# Mutations in a minibinder against an Apea-like HEPN domain-containing protein

The target was an Apea-like HEPN domain-containing protein.

Target sequence: MAKRYKEYTDTEKEFYFYIGLLSDRFAKMEVLVRDMLGAFISDDDVLNAYLFEKNGLNENIQIIKTINKKHNYEPQVLAGILNEVSYIKSERNSFIHGIWSEPKAKDNDIIIYCSSPKMKFEEEPNGKKWIFGHGKSVRLSYIKKLVSRVDDVMISQQAFVERLKNFDLEFWMAKG

Starting binder sequence: MKTEEEKKEDKEIAKVLAKVLAKQFKKDGNISEAAKRIAAKFSPDLIAILGNEFNKLIKEEEKKERRRR

Computed backbone of the complex, before any changes:
């Protein structure tokens, strides 16, 4: 049963604030993956955005990995960044699309219970049946930690883009 | 002369870039500047493969459109 805004406590509002913050940061992280991909392609950010606008996050990650097999620019750093992005995406997706309970104070934290609206087939010895996804709990402290991980990886993404752009300039100049 | 590994890498890159270009071509056909930038950045051998893969993807899309009519 949804409340009107005025009916939420400050504690409940903090939960929803951090959900919003996570959404904002995640979107920016996705853009930075696109910027990382674009840095392999051209120095024109507008053209790069056009070129990859229809690509999903996982698709862009795969293209980056494919190009860097040959380009071989900082492969361990790149793998670390892309693995962290994939982890963050997976963790966010585990709850962001679910049906949530109202936030509750528990153990000096705020918790929701989240269930997946998606049904799935399961194979059992006596046949297949539709089963809803299992519920899980999500704590505000966990969401805060996830936001912090996004912020940290975004710093690495920005630095990687800058280094790659500078490396490509030096590479072209060395070729003559 | 390229090694077999270098040829494989070129083909993999050409395929993924051809898919990207084909998506944008289907949207509005406005890919000439993007194609020029890619051609300037990657080797001629890679670009030749990319061109072939792009043309194959576009022909497959034209075939699908005819069946839906």

All structures and binding effects described here were computed and await experimental confirmation.

Trial 1. Compared with the starting design, the binder carrying Glu9→Asp/Ile13→Val/Ala34→Ser showed a large loss of predicted affinity. In the binder's first helix, Glu9 had rested against target Lys70, and Ile13 against target Thr66, Ile67 and Lys70; in the second, Ala34 had met target Leu47. The variant had no reliably modelled binding mode. Shorter or more polar side chains may have weakened this packing, and the starting design was retained.

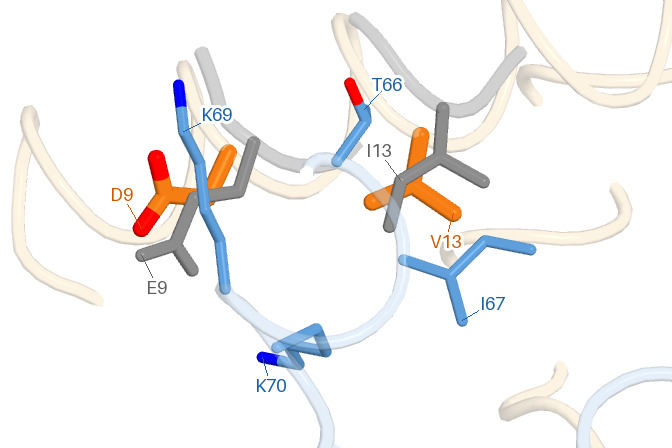
Ile13→Val and Glu9→Asp near target Thr66, Ile67, Lys69 and Lys70, with old side chains gray, new ones orange and target residues blue. The close-ups each come from a single predicted structure, whose polar contacts are dashed; a bond that most other predictions lack is treated as absent in the text.

Trial 2. Were Ile13→Ala/Lys23→Leu/Arg37→Lys adopted, the target was predicted to be held far more weakly. Lys23, in the binder's first helix, had formed a hydrogen bond with target Asn55 and a salt bridge with Glu59, neither possible for leucine. Binder Arg37 had paired with target Asp43 and Asp44, and alanine removed most of Ile13's packing surface. The complex was too uncertain to assign new contacts, and the mutations were discarded.

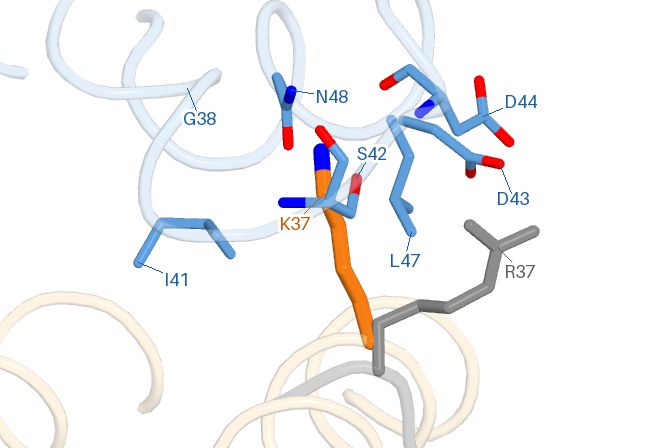
Arg37→Lys, overlaid on the earlier pose, near target Ser42, Asp43, Asp44 and Leu47.

Trial 3. For Leu21→Gly/Arg37→Ile, the calculations indicated greatly impaired binding. Binder Leu21 had only grazed target Leu51, but glycine may have destabilized the first helix. Isoleucine at binder position 37 could not pair with the target's aspartates. No dependable structure emerged, and the two effects were not separated. Neither mutation was kept.

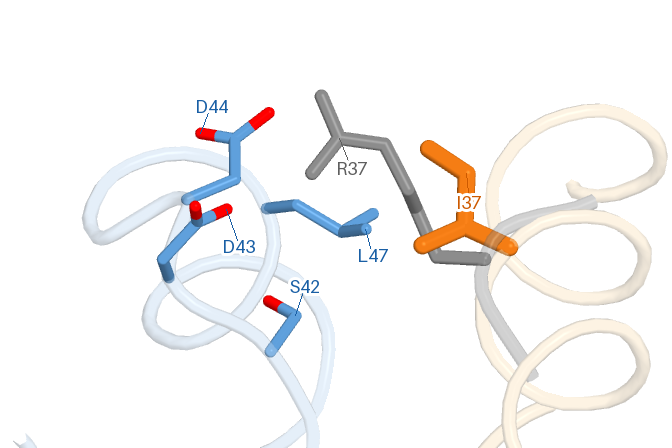
Arg37→Ile beside target Ser42, Asp43, Asp44 and Leu47.

Trial 4. Introduced into the starting design, Glu12→Asp/Ile13→Trp/Lys23→His severely impaired predicted binding. These first-helix positions had supplied a salt bridge to target Lys69, packing around target Ile67, and polar bonds to target Asn55 and Glu59, respectively. The variant could not be placed with confidence and was dropped. Tryptophan may have been too bulky, or aspartate and histidine too short to reach the former partners.

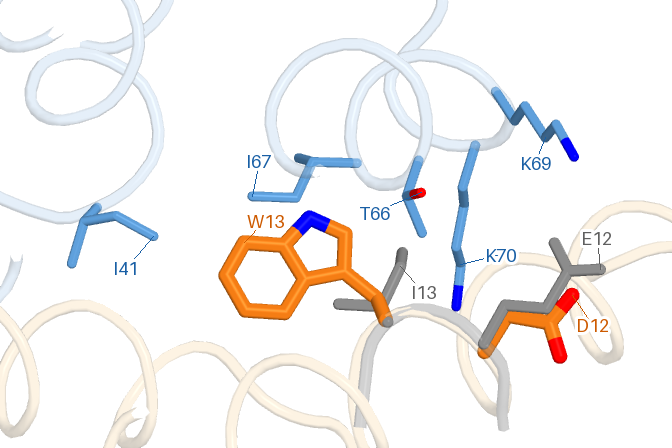
Ile13→Trp and Glu12→Asp, overlaid on the earlier pose, near target Thr66, Ile67, Lys69 and Lys70.

Trial 5. With Asp28→Ser/Asn30→Met/Lys41→Phe, predicted binding fell steeply. The binder's loop residues Asp28 and Asn30 had hydrogen-bonded to target Tyr50, while Lys41, in its second helix, had paired with target Asp168 and lain against Trp172. Altering the loop or removing the positive charge could have contributed, but no credible complex was available to show how. The starting design stood.

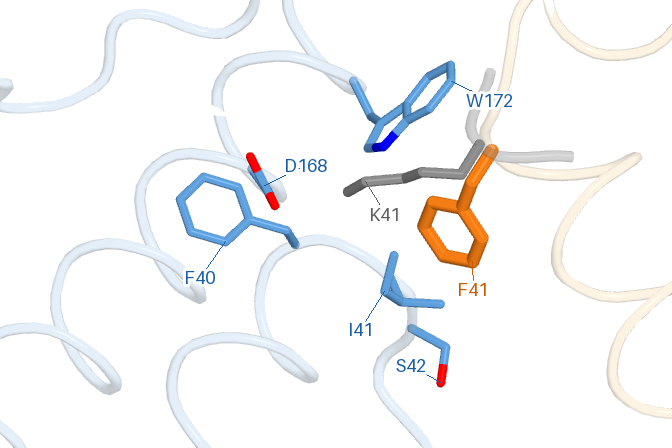
Lys41→Phe, overlaid on the earlier pose, near target Ile41, Asp168 and Trp172.

Trial 6. Relative to the starting design, the Leu17→Met/Lys23→Met binder had much lower computed affinity. Binder Leu17 had made only marginal contact with target Ile41. Methionine at binder position 23 resembled lysine in shape but lacked the amino group that had engaged target Asn55 and Glu59. That loss was a plausible cause, although the variant's placement was unresolved. Both mutations were set aside.

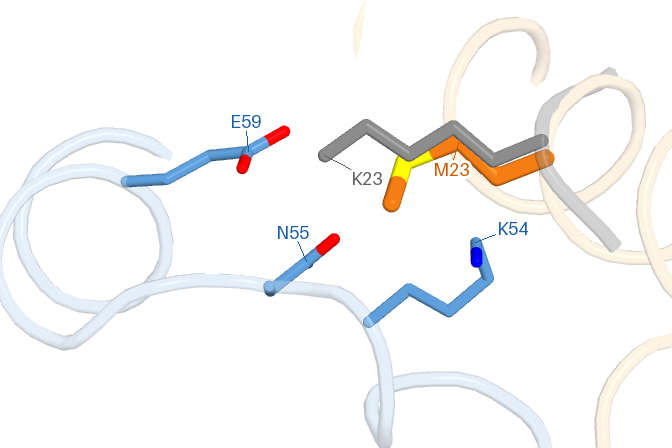
Lys23→Met, overlaid on the earlier pose, near target Lys54, Asn55 and Glu59.

Trial 7. With Lys27→Arg/Arg37→Ala/Leu46→Ile in place, the target was expected to be held more tightly. Arg27, at the end of the binder's first helix, preserved lysine's salt bridge to target Glu53. It added a hydrogen bond to the backbone of target Tyr50 and packing against Tyr50 and Lys54, despite the latter's like charge. Arginine's broad, hydrogen-bonding tip plausibly suited this site. In the binder's third helix, Ile46 reached target Lys70, where leucine had made no lasting contact.

Binder Ala37 gave up the salt bridges to target Asp43 and Asp44, so these were dispensable here, perhaps because binder Lys41 now paired with Asp43. Binder Phe42 also gained packing against target Ile67, while binder Asn30 lost its bond to target Tyr50. No single mutation could be credited, and all three were carried forward in the best design so far.

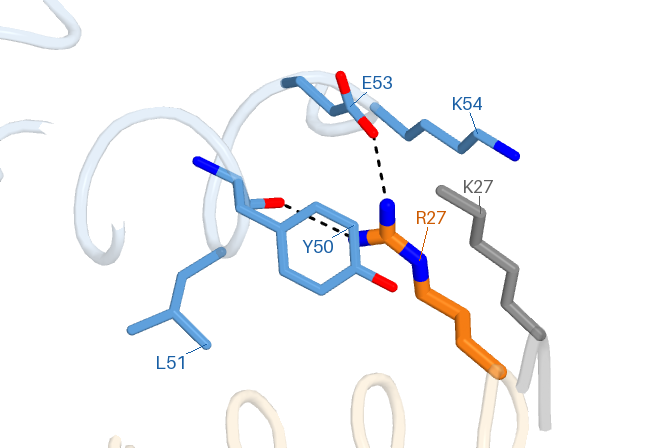
Lys27→Arg among target Tyr50, Leu51, Glu53 and Lys54.

Trial 8. Modelling of Glu12→Trp/Ala40→Pro indicated much poorer binding than for the best design so far. Binder Trp12 exchanged a salt bridge with target Lys69 for packing against Gln62, Ile63 and Thr66, and binder position 40 shifted from target Trp172 to Glu170. Binder Lys23 also lost its hydrogen bond to target Asn55. Proline, which lacks a backbone amide hydrogen, may have distorted the second helix. The pair was rejected.

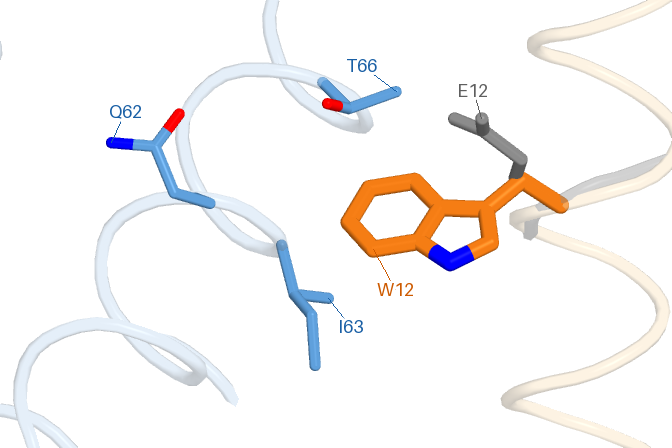
Glu12→Trp near target Gln62, Ile63 and Thr66, with the old binder overlaid on the new pose.

Trial 9. Swapped into the best design so far, Ile13→Ala/Lys23→Leu sharply reduced predicted binding. The variant had no well-defined pose and was not retained. This repeated part of trial 2 without mutating position 37, strengthening the inference that the packing around target Ile67, the polar bonds to target Asn55 and Glu59, or both were important.

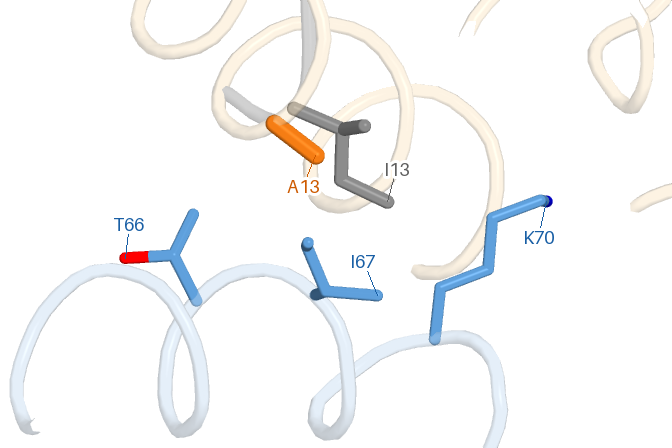
Ile13→Ala, overlaid on the earlier pose, near target Thr66, Ile67 and Lys70.

Trial 10. For Glu33→Asn/Ile38→Glu, computed binding dropped far below that of the best design so far. In the binder's second helix, Glu33 had merely brushed target Leu47, whereas Ile38 had packed against target Ile41. Burying a charge at that hydrophobic contact was probably costly, though no trustworthy complex was obtained. Neither mutation was carried forward.

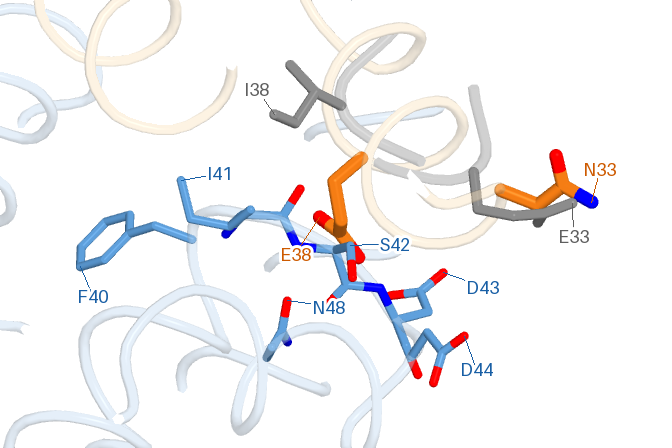
Ile38→Glu and Glu33→Asn, overlaid on the earlier pose, near target Phe40, Ile41, Asp43 and Asp44.

Trial 11. In comparison with the best design so far, the binder carrying Glu9→Ile/Lys41→Arg showed a gain in predicted affinity. Binder Ile9 lay against target Lys69 as well as Lys70, presumably using their nonpolar stems. Binder Arg41 kept the packing against target Ile41 and Ser42 and the salt bridge to Asp43, lost the bridge to Asp168, and added a hydrogen bond to the backbone of target Ala39. Binder Ser43 also met target Gly176. Either mutation could have produced the gain, and both were retained.

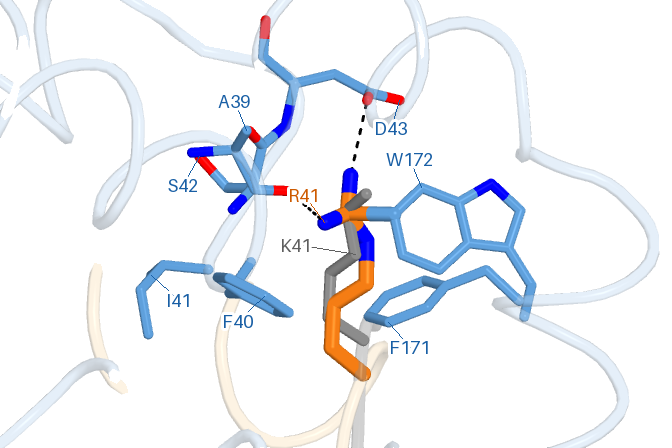
Lys41→Arg beside target Ala39, Ile41, Ser42 and Asp43.

Trial 12. Were Val16→Ile/Arg27→Val/Arg41→Lys added to this design, the predicted hold on the target would be far weaker. Binder Ile16 met target Ile63 and Thr66 as valine had. Binder Val27, however, touched only target Lys54, losing Tyr50 and Glu53. Binder Lys41 traded target Ala39 and Asp43 for Asp168 and Trp172. Loss of the arginines' polar contacts seemed the likeliest explanation, and the variant was discarded.

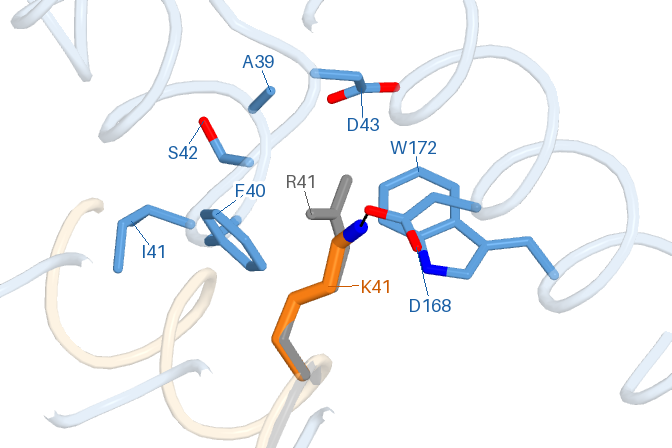
Arg41→Lys with target Ala39, Asp43, Asp168 and Trp172.

Trial 13. The prediction for Arg27→Tyr/Arg41→Gln was impaired binding relative to the best design so far. Binder Tyr27 retained only the packing against target Lys54. Binder Gln41 hydrogen-bonded to the backbone of target Phe40 and lay against Trp172. These neutral side chains apparently did not compensate for the lost salt bridges to target Glu53 and Asp43, and both arginines stayed.

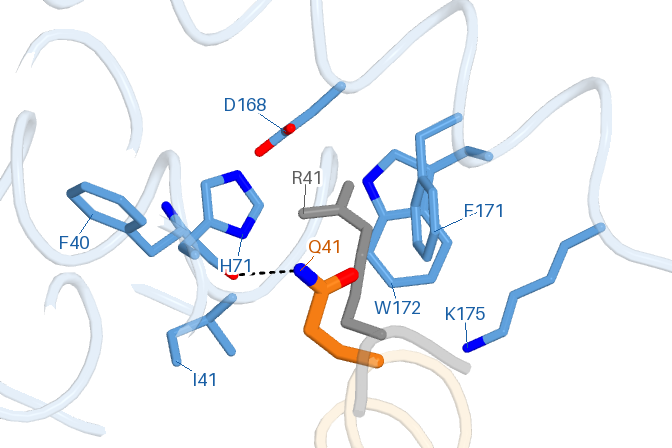
Arg41→Gln near target Phe40, Ile41 and Trp172.

Trial 14. Placed in the best design so far, Arg27→Ile/Ile38→Gly greatly weakened modelled binding. Isoleucine could not reproduce arginine's bonds to target Tyr50 and Glu53. Binder Ile38 now scarcely reached target Ile41, so any harm from glycine may have come through loosening the second helix. The binding geometry was uncertain, and the mutations were dropped.

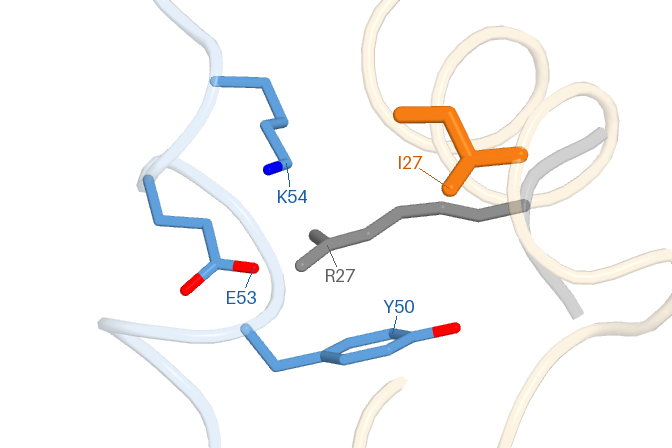
Arg27→Ile beside target Tyr50, Glu53 and Lys54.

Trial 15. With Ile13→Gln/Gln24→Phe/Arg27→Ile, predicted binding declined sharply from the best design so far. Glutamine put a polar group where binder Ile13 had met target Ile67, phenylalanine added bulk where binder Gln24 had met target Tyr50 and Leu51, and position 27 again lost its charge. Any of these could have contributed. The variant lacked a convincing pose and was not kept.

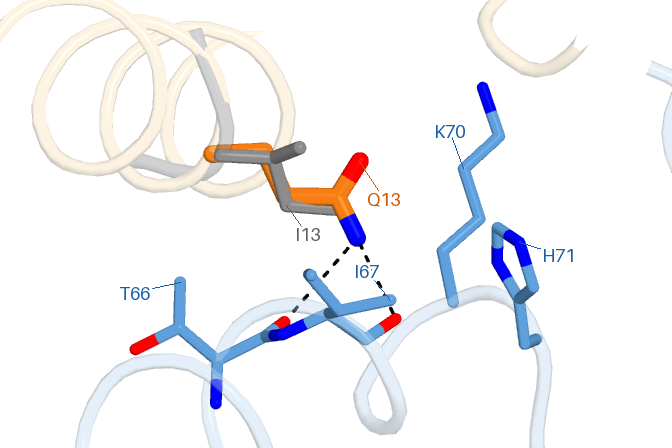
Ile13→Gln near target Thr66, Ile67, Lys70 and His71.

Trial 16. Against the best design so far, the binder carrying Gln24→Arg/Arg41→Lys/Glu65→Arg showed a loss of predicted affinity. Binder Arg24 still packed against target Tyr50 and Leu51, and third-helix position 65 made no persistent contact in either form. As in trial 12, binder Lys41 exchanged target Ala39 and Asp43 for Asp168 and Trp172. Binder Arg27 also lost its hydrogen bond to the backbone of target Tyr50. These losses may have explained the decline, and the mutations were rejected.

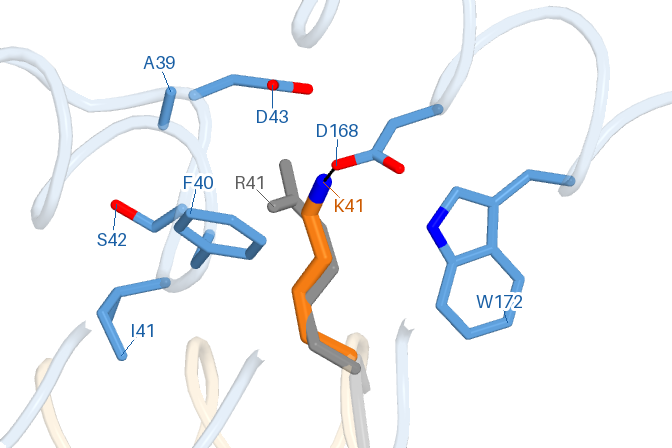
Arg41→Lys near target Ala39, Ile41, Asp43, Asp168 and Trp172.

The best design overall came from trial 11. It carried Glu9→Ile/Lys27→Arg/Arg37→Ala/Lys41→Arg/Leu46→Ile and was predicted to bind far better than the starting design, with a confidently modelled interface.

Final binder sequence: MKTEEEKKIDKEIAKVLAKVLAKQFKRDGNISEAAKAIAARFSPDIIAILGNEFNKLIKEEEKKERRRR

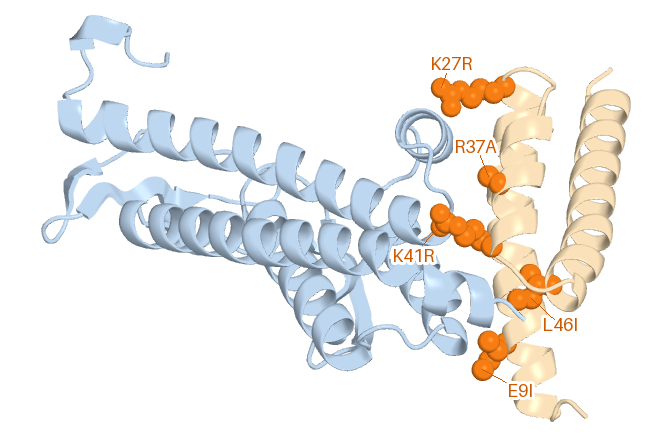
The final complex, with the target pale blue, the binder pale orange and side chains differing from the start as orange spheres.

The predictions favored a binder whose first helix laid aliphatic side chains along the target: Ile9, Ile13 and Val16 against the target helix spanning Ile63 to Lys70, and Val20 against target Leu51 and Phe52. Binder Phe42 and Ile46 extended this packing. Complementary charges bordered it, with binder Asp10, Glu12 and Lys23 facing target Lys70, Lys69 and Glu59, respectively. Arginine was preferred at binder positions 27 and 41, where it combined a salt bridge with a hydrogen bond to the target backbone, while alanine sufficed at 37. Although no mutation was tested alone, the predictions argued against resizing binder Ile13 or making it polar, replacing Lys23 or either of these arginines, placing a charge at 38, and introducing glycine or proline into the helices.